Designing a minibinder for an Acidiferrobacter HEPN domain protein

The target is a HEPN domain-containing protein from Acidiferrobacter, possibly one domain of it. The site is a largely helical surface with adjoining loops, mixing hydrophobic, polar and charged side chains.

Target sequence: MRWFNTARGDLDTARALLGLKRYAPACFHAQQAAEKAFKGLLVATGRLPKTHSIAQLLRELPEDPERHPRLVLAARLDKLYIATRYPDALPEGTDIAEAYDAKDAQEAIAVAEGTLALLQQWGGELGVPTS

Starting binder, 94 residues: EEEIELTEEQLAALDSNAPRLFKMSKAIKEEYKRRTGKELDDDFDDFDDDDDDDDDYDYEDYVFGWSLEDLIVQHKIFKFLLKRRKERRKAEQQ

A model of the two together, with the target as the first chain:
Amino acid sequence: MRWFNTARGDLDTARALLGLKRYAPACFHAQQAAEKAFKGLLVATGRLPKTHSIAQLLRELPEDPERHPRLVLAARLDKLYIATRYPDALPEGTDIAEAYDAKDAQEAIAVAEGTLALLQQWGGELGVPTS
Amino acid sequence: EEEIELTEEQLAALDSNAPRLFKMSKAIKEEYKRRTGKELDDDFDDFDDDDDDDDDYDYEDYVFGWSLEDLIVQHKIFKFLLKRRKERRKAEQQ
């Protein structure tokens, strides 16, 4: 399915950008990877929400007590963008270039990687081609 | 100038995702122009998005807060990937 392949591409892009020390762009692509992984699963349920919010996408998923807590972490990726869009939300004395650091990008990538793996596996159980 | 040095692994990752990155190029150029009045133009030719999804993404909202350096570096990456893809297509037509 195209959504999962595209999500993998964004995750790989995020890793490359992390290596180039482009942390805000890396966080962006990590969020894109997670968002697309959610959309990949939702297509299997006959839905394609037009939201960019992972928190909203998470609410559209079928209930799954074992998976849901693991997926809630992905909603944190929504919050990682806010500082790049609203500089006033940054800690005092922090400029925009320092809003995200290597730890932020590494965490975003790890969350996106875990989210993609989980949603691909779940999609396979629902009969979604996982690529 | 200090050029972007990409490892082969980084280059492969970026190149494999290039169609999606090219979709961002418009947003990068527009945001840079909005802040500086200058064009980051160029040779971003029409990329052919053969995906029919509803990904009418407004990337401008996401790059709005990126630093100018992030915008410039991302643009250099796009130019490099485009040049590389053009060279590959030319070699395949031999």
């Amino acid at each position: 399915m195209r959504w999962f392949n595209t999500a993998r591409g964004d995750l790989d892009t995020a890793r490359a950008l992390l290596g180039l020390k482009r942390y805000a762009p890396a966080c962006f692509h990590a969020q894109q990877a997670a968002e697309k992984a959610f959309k990949g699963l939702l297509v299997a349920t006959g839905r394609l929400p037009k939201t960019h919010s992972i928190a909203q996408l998470l609410r559209e998923l079928p209930e799954d007590p074992e998976r849901h807590p693991r997926l809630v972490l992905a909603a944190r990726l929504d919050k990682l963008y806010i500082a790049t869009r609203y500089p006033d939300a940054l800690p005092e004395g922090t400029d925009i270039a320092e809003a995200y650091d290597a730890k932020d990008a590494q965490e975003a990538i790890a969350v996106a990687e875990g989210t993609l793996a989980l949603l691909q596996q779940w999609g396979g159980e629902l009969g979604v081609p996982t690529s | 100038e200090e050029e972007i040095e990409l490892t082969e692994e980084q280059l492969a990752a970026l190149d494999s995702n290039a169609p999606r990155l090219f979709k961002m190029s418009k947003a990068i150029k527009e945001e840079y122009k909005r802040r500086t009045g200058k064009e980051l133009d160029d040779d971003f030719d029409d990329f052919d998005d053969d995906d029919d999804d509803d990904d009418d993404y407004d990337y401008e909202d996401y790059v709005f807060g990126w630093s100018l350096e992030d915008l410039i570096v991302q643009h250099k990456i796009f130019k490099f990937l485009l040049k590389r893809r053009k060279e590959r297509r030319k070699a395949e037509q031999q």

All structures and binding outcomes here are computed, and none has been measured. Each candidate adds binder mutations to the incumbent, the best design so far. The mutations come in pairs, so neither partner can take sole credit or blame.

1. R20E and M24I alter the binder's first helix, where Arg20 rests on target Thr6 near the like-charged Arg2 and Lys36, and Met24 lies against target Phe28. Is this an improvement or a regression? A large predicted regression, with no reliable placement on the target. Any relief from charge repulsion may be outweighed by isoleucine's poorer reach toward Phe28.

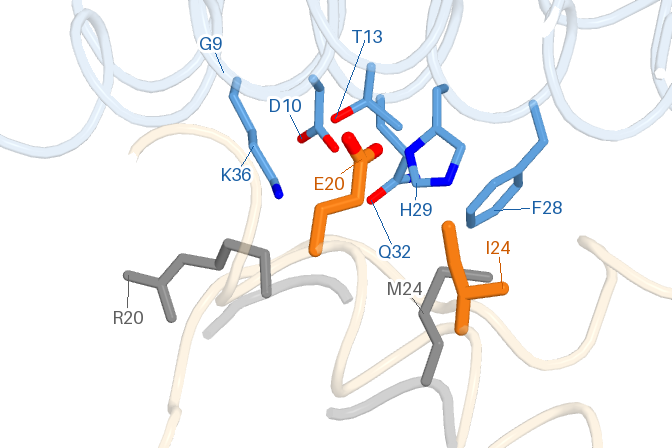
R20E and M24I, overlaid on the earlier pose near target Asp10, Phe28 and Lys36, with old side chains gray, new ones orange and target residues blue. Each close-up shows one of several predicted models, with close polar atoms joined by dashes; some don't hold up in repeat predictions, and the text doesn't count them.

2. Y57W replaces a loop tyrosine that hydrogen-bonds to target Gln32 and Glu35 and touches His52, while I77L changes a residue grazing target Leu17 and Leu20. Is it true that binding would be unaffected? No, predicted binding drops sharply, and the docking is uncertain. Tryptophan's bulk and missing hydroxyl may suit this polar patch poorly.

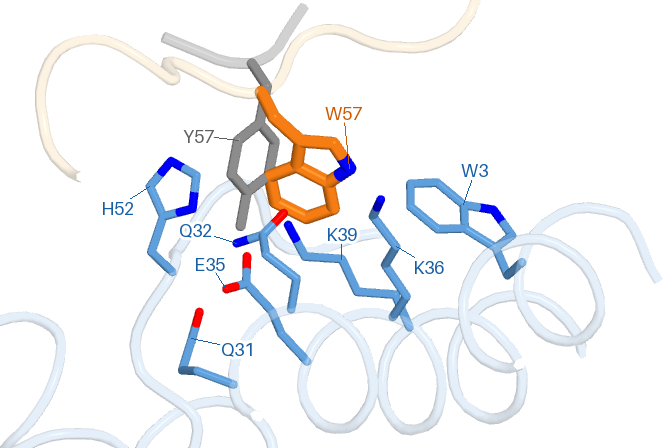
Y57W with target Gln32, Glu35 and His52.

3. A13G and D61S trim side chains resting on target Asp12 and Arg85, respectively. Does the candidate bind more tightly? No, it is predicted to bind more weakly, with no dependable pose. Glycine may loosen the first helix, and serine gives up a charge complementary to arginine.

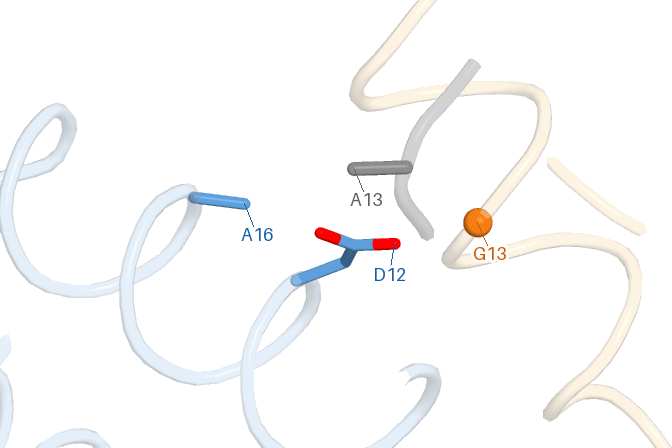
A13G with target Asp12 and Ala16.

4. A13N enlarges the alanine against target Asp12, and N17K replaces an asparagine that sits on target Gly9 and hydrogen-bonds to Asp10 and Thr13. Are they worth keeping? No, computed binding declines steeply, and no convincing complex forms. The helices may lie too close for larger side chains.

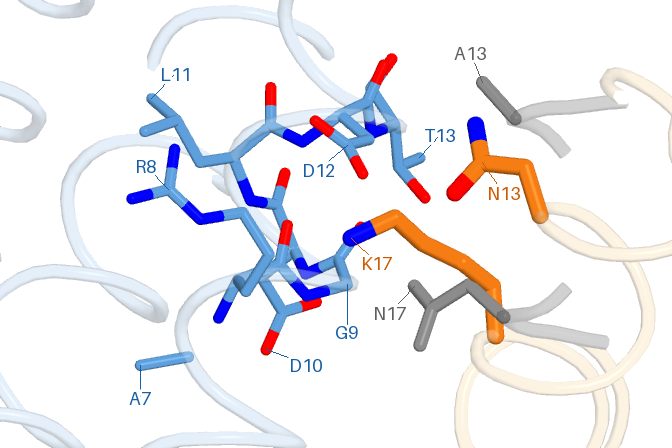
A13N and N17K, overlaid on the earlier pose near target Gly9, Asp10, Asp12 and Thr13.

5. D61Y and G65L alter the second helix, where Asp61 meets target Arg85 and Gly65 skims target Thr84 and Ile96. Is this a step forward or back? Neither; predicted binding is on par, and the incumbent stays. Leu65 contacts target Ile96 and binder Ser67 gains target Ala97, but Tyr61 only brushes the Arg85 loop, so gains and losses may cancel.

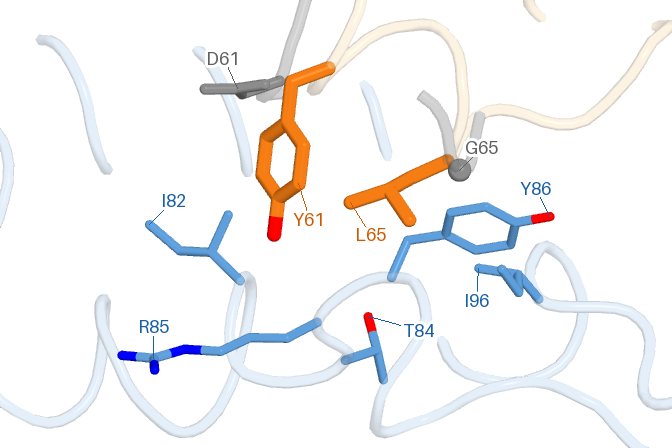
D61Y and G65L with target Thr84, Arg85, Tyr86 and Ile96.

6. V63L changes a second-helix residue with no steady target contact, and F64P replaces one that grazes target Thr84. Would binding stay the same? No, it is predicted to rise, and this becomes the incumbent. Leu63 still has no regular partner and Pro64 merely brushes target Ile96, but binder Trp66 gains target Ala24. Proline may shape the backbone so that its neighbors sit better.

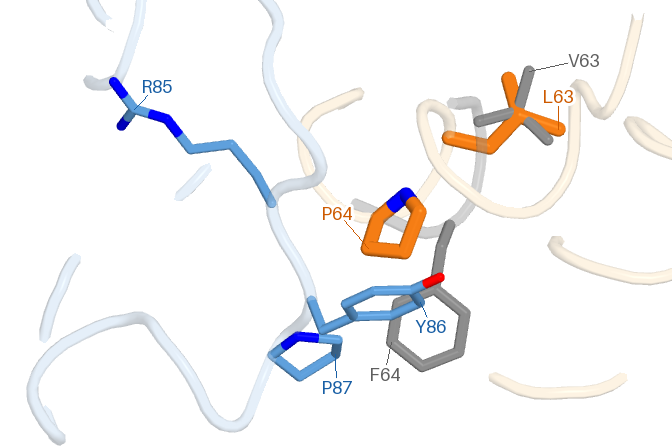
V63L and F64P with target Arg85, Tyr86 and Pro87.

7. L6Y replaces a loop leucine on target Leu20, and D61N neutralizes an aspartate now only skimming target Thr84 and Arg85. Is binding tighter? Yes, the prediction improves, and both mutations carry forward. Tyr6 keeps the Leu20 contact, Asn61 packs against and hydrogen-bonds to Arg85, and binder Tyr62 gains a hydrogen bond to target Gln31. Better polar pairing may contribute.

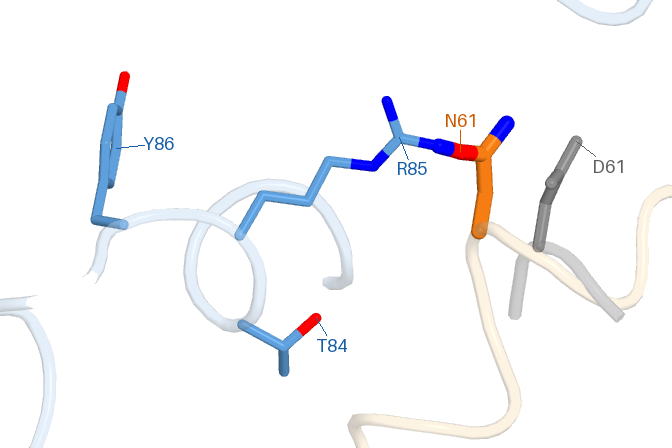
D61N with target Thr84, Arg85 and Tyr86.

8. L21V shortens a leucine on target Thr13, and D70N alters a third-helix aspartate that touches target Pro25 and forms a salt bridge with Arg22. Are they worth adopting? No, predicted binding falls heavily, leaving the pose unsettled. Asparagine cannot maintain the salt bridge, and valine may leave a gap.

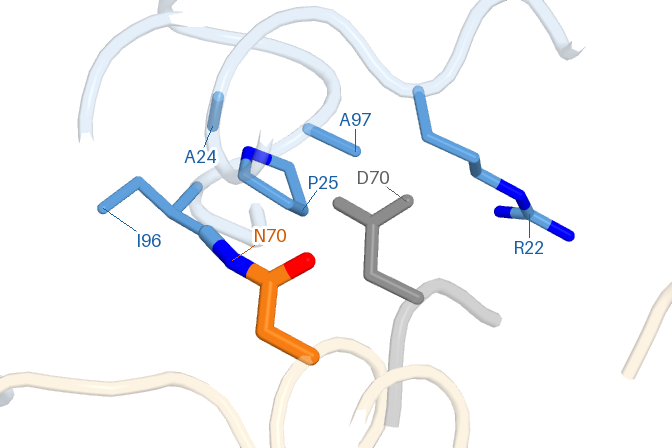
D70N with target Arg22, Ala24 and Pro25.

9. Q10Y replaces a glutamine lying across target Ala16 and Leu20, while P64F restores phenylalanine where proline grazes target Thr84 and Ile96. Is this an improvement or a regression? A large computed regression, without a trustworthy pose. It is consistent with proline helping, though Tyr10 could also crowd the target helix.

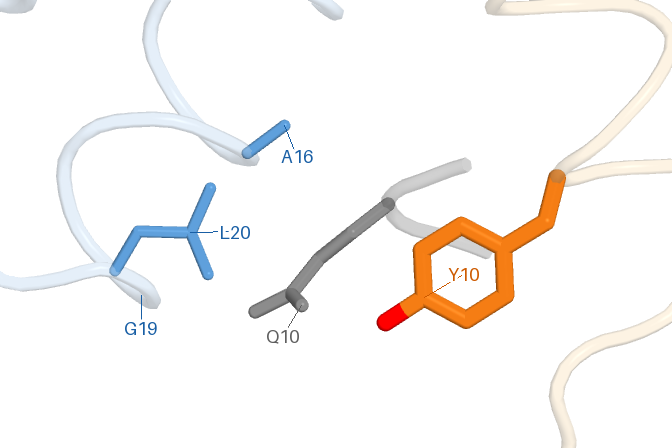
Q10Y, overlaid on the earlier pose near target Ala16, Gly19 and Leu20.

10. Y6N and M24E put polar residues in place of those covering target Leu20 and Phe28, respectively. Is binding unaffected? No, it is expected to drop sharply, and the binder finds no clear position. Both hydrophobic target residues probably need nonpolar cover.

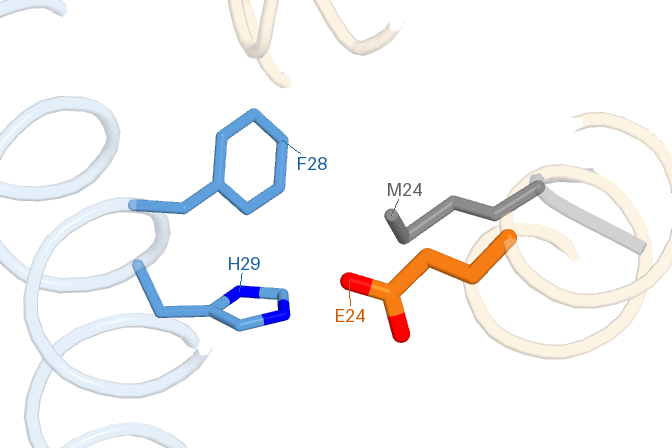
M24E, overlaid on the earlier pose near target Phe28 and His29.

11. D56Y changes a loop aspartate skimming target His52, and D70M replaces the aspartate paired with target Arg22. Does this bind more tightly? No, modelled binding is far weaker and the placement unreliable. Like asparagine, methionine removes the charge at 70, which again suggests that the salt bridge matters.

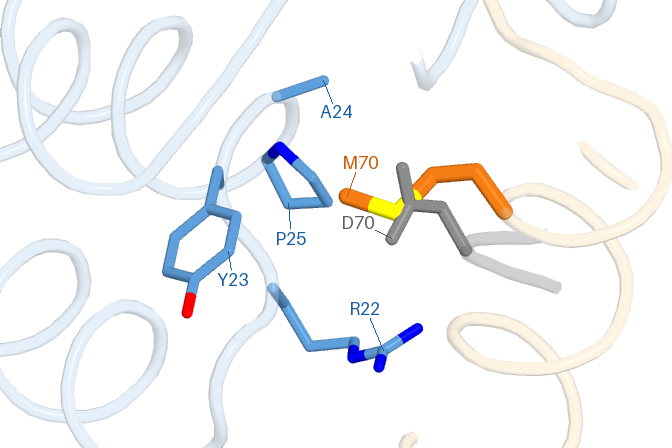
D70M, overlaid on the earlier pose near target Arg22 and Pro25.

12. N17L removes the amide bonded to target Asp10 and Thr13, and E69Y removes the binder's other salt bridge to target Arg22. Should they be kept? No, predicted binding declines greatly, with no credible docking. Either loss of polar pairing could be responsible.

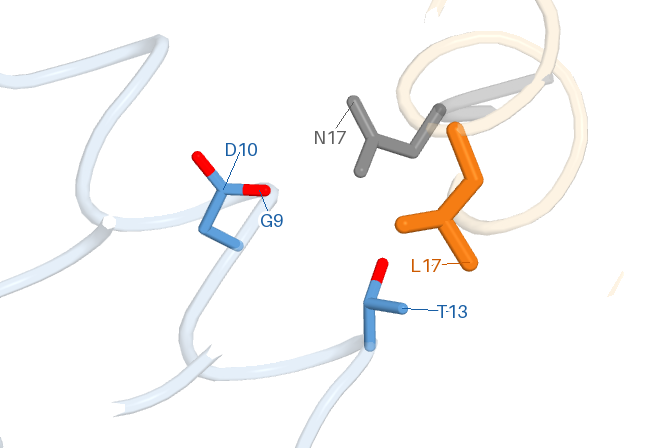
N17L, overlaid on the earlier pose near target Gly9, Asp10 and Thr13.

13. G65Y fills out a glycine lightly touching target Ala24, Thr84, Ile96 and Tyr100, while W66R replaces a loop tryptophan on target Ala24, Pro25 and Phe28. Is the result better or worse? Worse, by prediction, and the binder shifts. Both new residues meet target Thr84, with Arg66 bonding to its backbone. Binder Asp54 and Asp55 gain salt bridges to target Arg2 and Lys39, but these apparently cannot replace tryptophan's hydrophobic packing and binder Tyr62's lost bond to target Gln31.

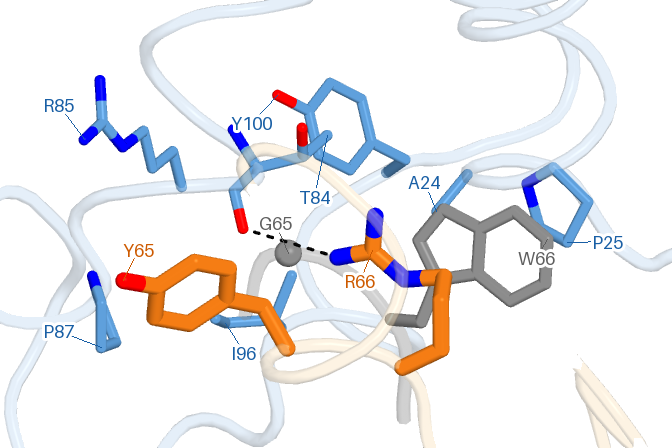
G65Y and W66R with target Ala24, Pro25, Thr84 and Arg85.

14. N17A shortens the asparagine bonded to target Asp10 and Thr13, and M24N replaces the methionine on target Phe28. Would binding hold steady? No, the computed loss is large. Ala17 touches Thr13 without hydrogen bonding, Asn24 only grazes Phe28 and His29, and binder Gln10 loses target Leu20. The first helix seems to loosen its hold along its length.

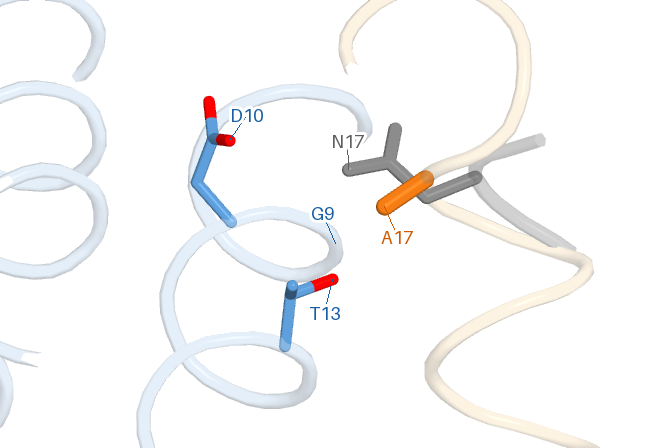
N17A with target Gly9, Asp10 and Thr13.

15. G65F adds a ring at the glycine near target Ile96 and Tyr100, and I77E charges a position skimming target Leu17 and Leu20. Is binding tighter? No, it is predicted to be much weaker, in a different pose. Phe65 lands on target His52, and Glu77 forms a salt bridge with target Arg22. The original arrangement may not accommodate the ring or the charge.

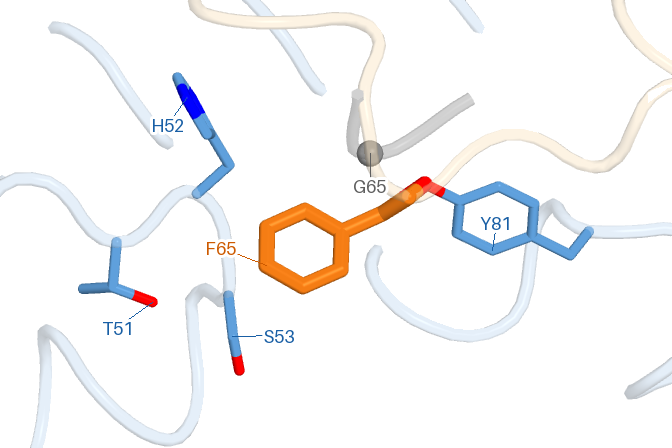
G65F with target His52 and Tyr81, the two binders superimposed.

16. G65V puts a branched side chain at that same glycine, and Q74M replaces a third-helix glutamine grazing target Leu17 and Pro25. Are they worth keeping? Yes, predicted binding improves, making this the incumbent. Val65 nestles against target Ala83, Ile96 and Tyr100, Met74 settles on Leu17 and Pro25, and binder Asn61 gains a backbone-to-backbone hydrogen bond with Ala83. Both mutations appear to fill nonpolar gaps, with valine perhaps fitting better than the larger residues tried at 65.

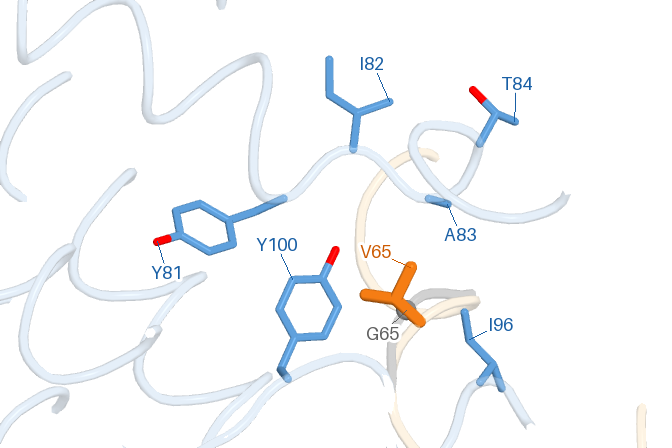
G65V with target Ala83, Ile96 and Tyr100.

17. L14M changes a leucine on target Ala16, and D56Y replaces the aspartate brushing target Gln32, Lys36 and His52. Is this an improvement or a regression? A large predicted regression. Met14 reaches target Leu20 as well as Ala16, but Tyr56 finds no steady partner, and binder Arg20 loses a salt bridge it has by now formed with target Asp10. That loss may contribute, although the contacts do not fully explain the drop.

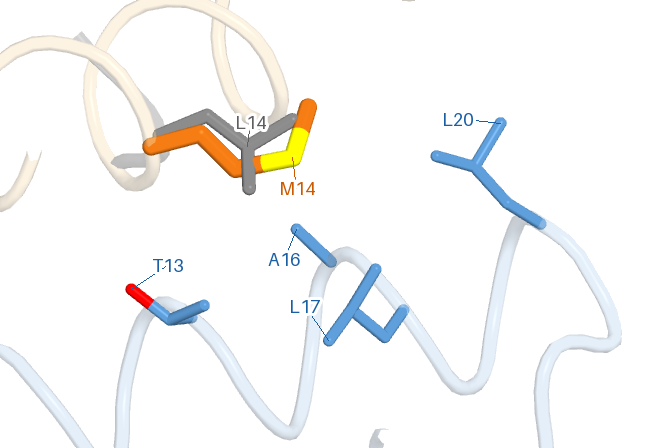
L14M with target Thr13, Ala16, Leu17 and Leu20.

The best design is candidate 16, carrying L6Y, D61N, V63L, F64P, G65V and Q74M. Its interface is confidently modelled, and it is predicted to bind far better than the starting binder.

Final sequence: EEEIEYTEEQLAALDSNAPRLFKMSKAIKEEYKRRTGKELDDDFDDFDDDDDDDDDYDYENYLPVWSLEDLIVMHKIFKFLLKRRKERRKAEQQ

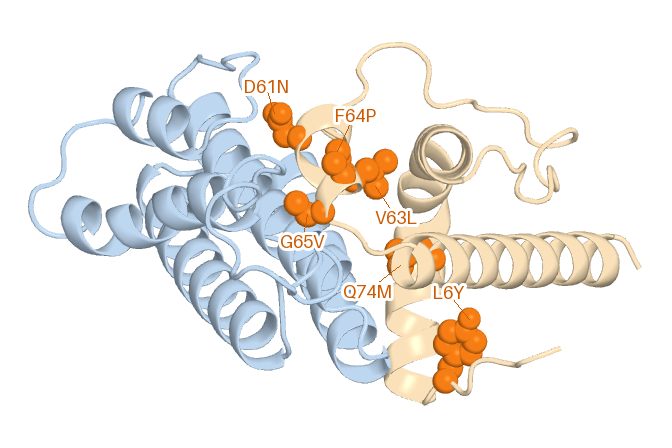
The final complex, with the target pale blue, the binder pale orange and side chains that differ from the start as orange spheres.

What does this target want from a binder? The predictions favor hydrophobic cover of target Phe28 by binder Met24, Tyr57, Tyr62 and Trp66. They also favor a compact Val65 against target Ala83, Ile96 and Tyr100, Met74 on target Leu17 and Pro25, and a sizable residue such as Tyr6 on target Leu20. Pro64, which arrives with Leu63, may help through shape.

The favored polar contacts are acidic binder residues at 69 and 70 for target Arg22, binder Arg20 for target Asp10, and hydrogen bonds from binder Asn17, Asn61 and Tyr62 to target Thr13, the Ala83 backbone and Gln31, respectively. Along the first helix, binder Gln10, Ala13 and Leu14 are best left against target Asp12, Ala16 and Leu20.

With the caution that every mutation has a partner, the predictions argue against polar residues at binder position 24, aromatic rings at 56 or 65, replacing Asn17 or Trp66, and removing the charges facing target Arg22.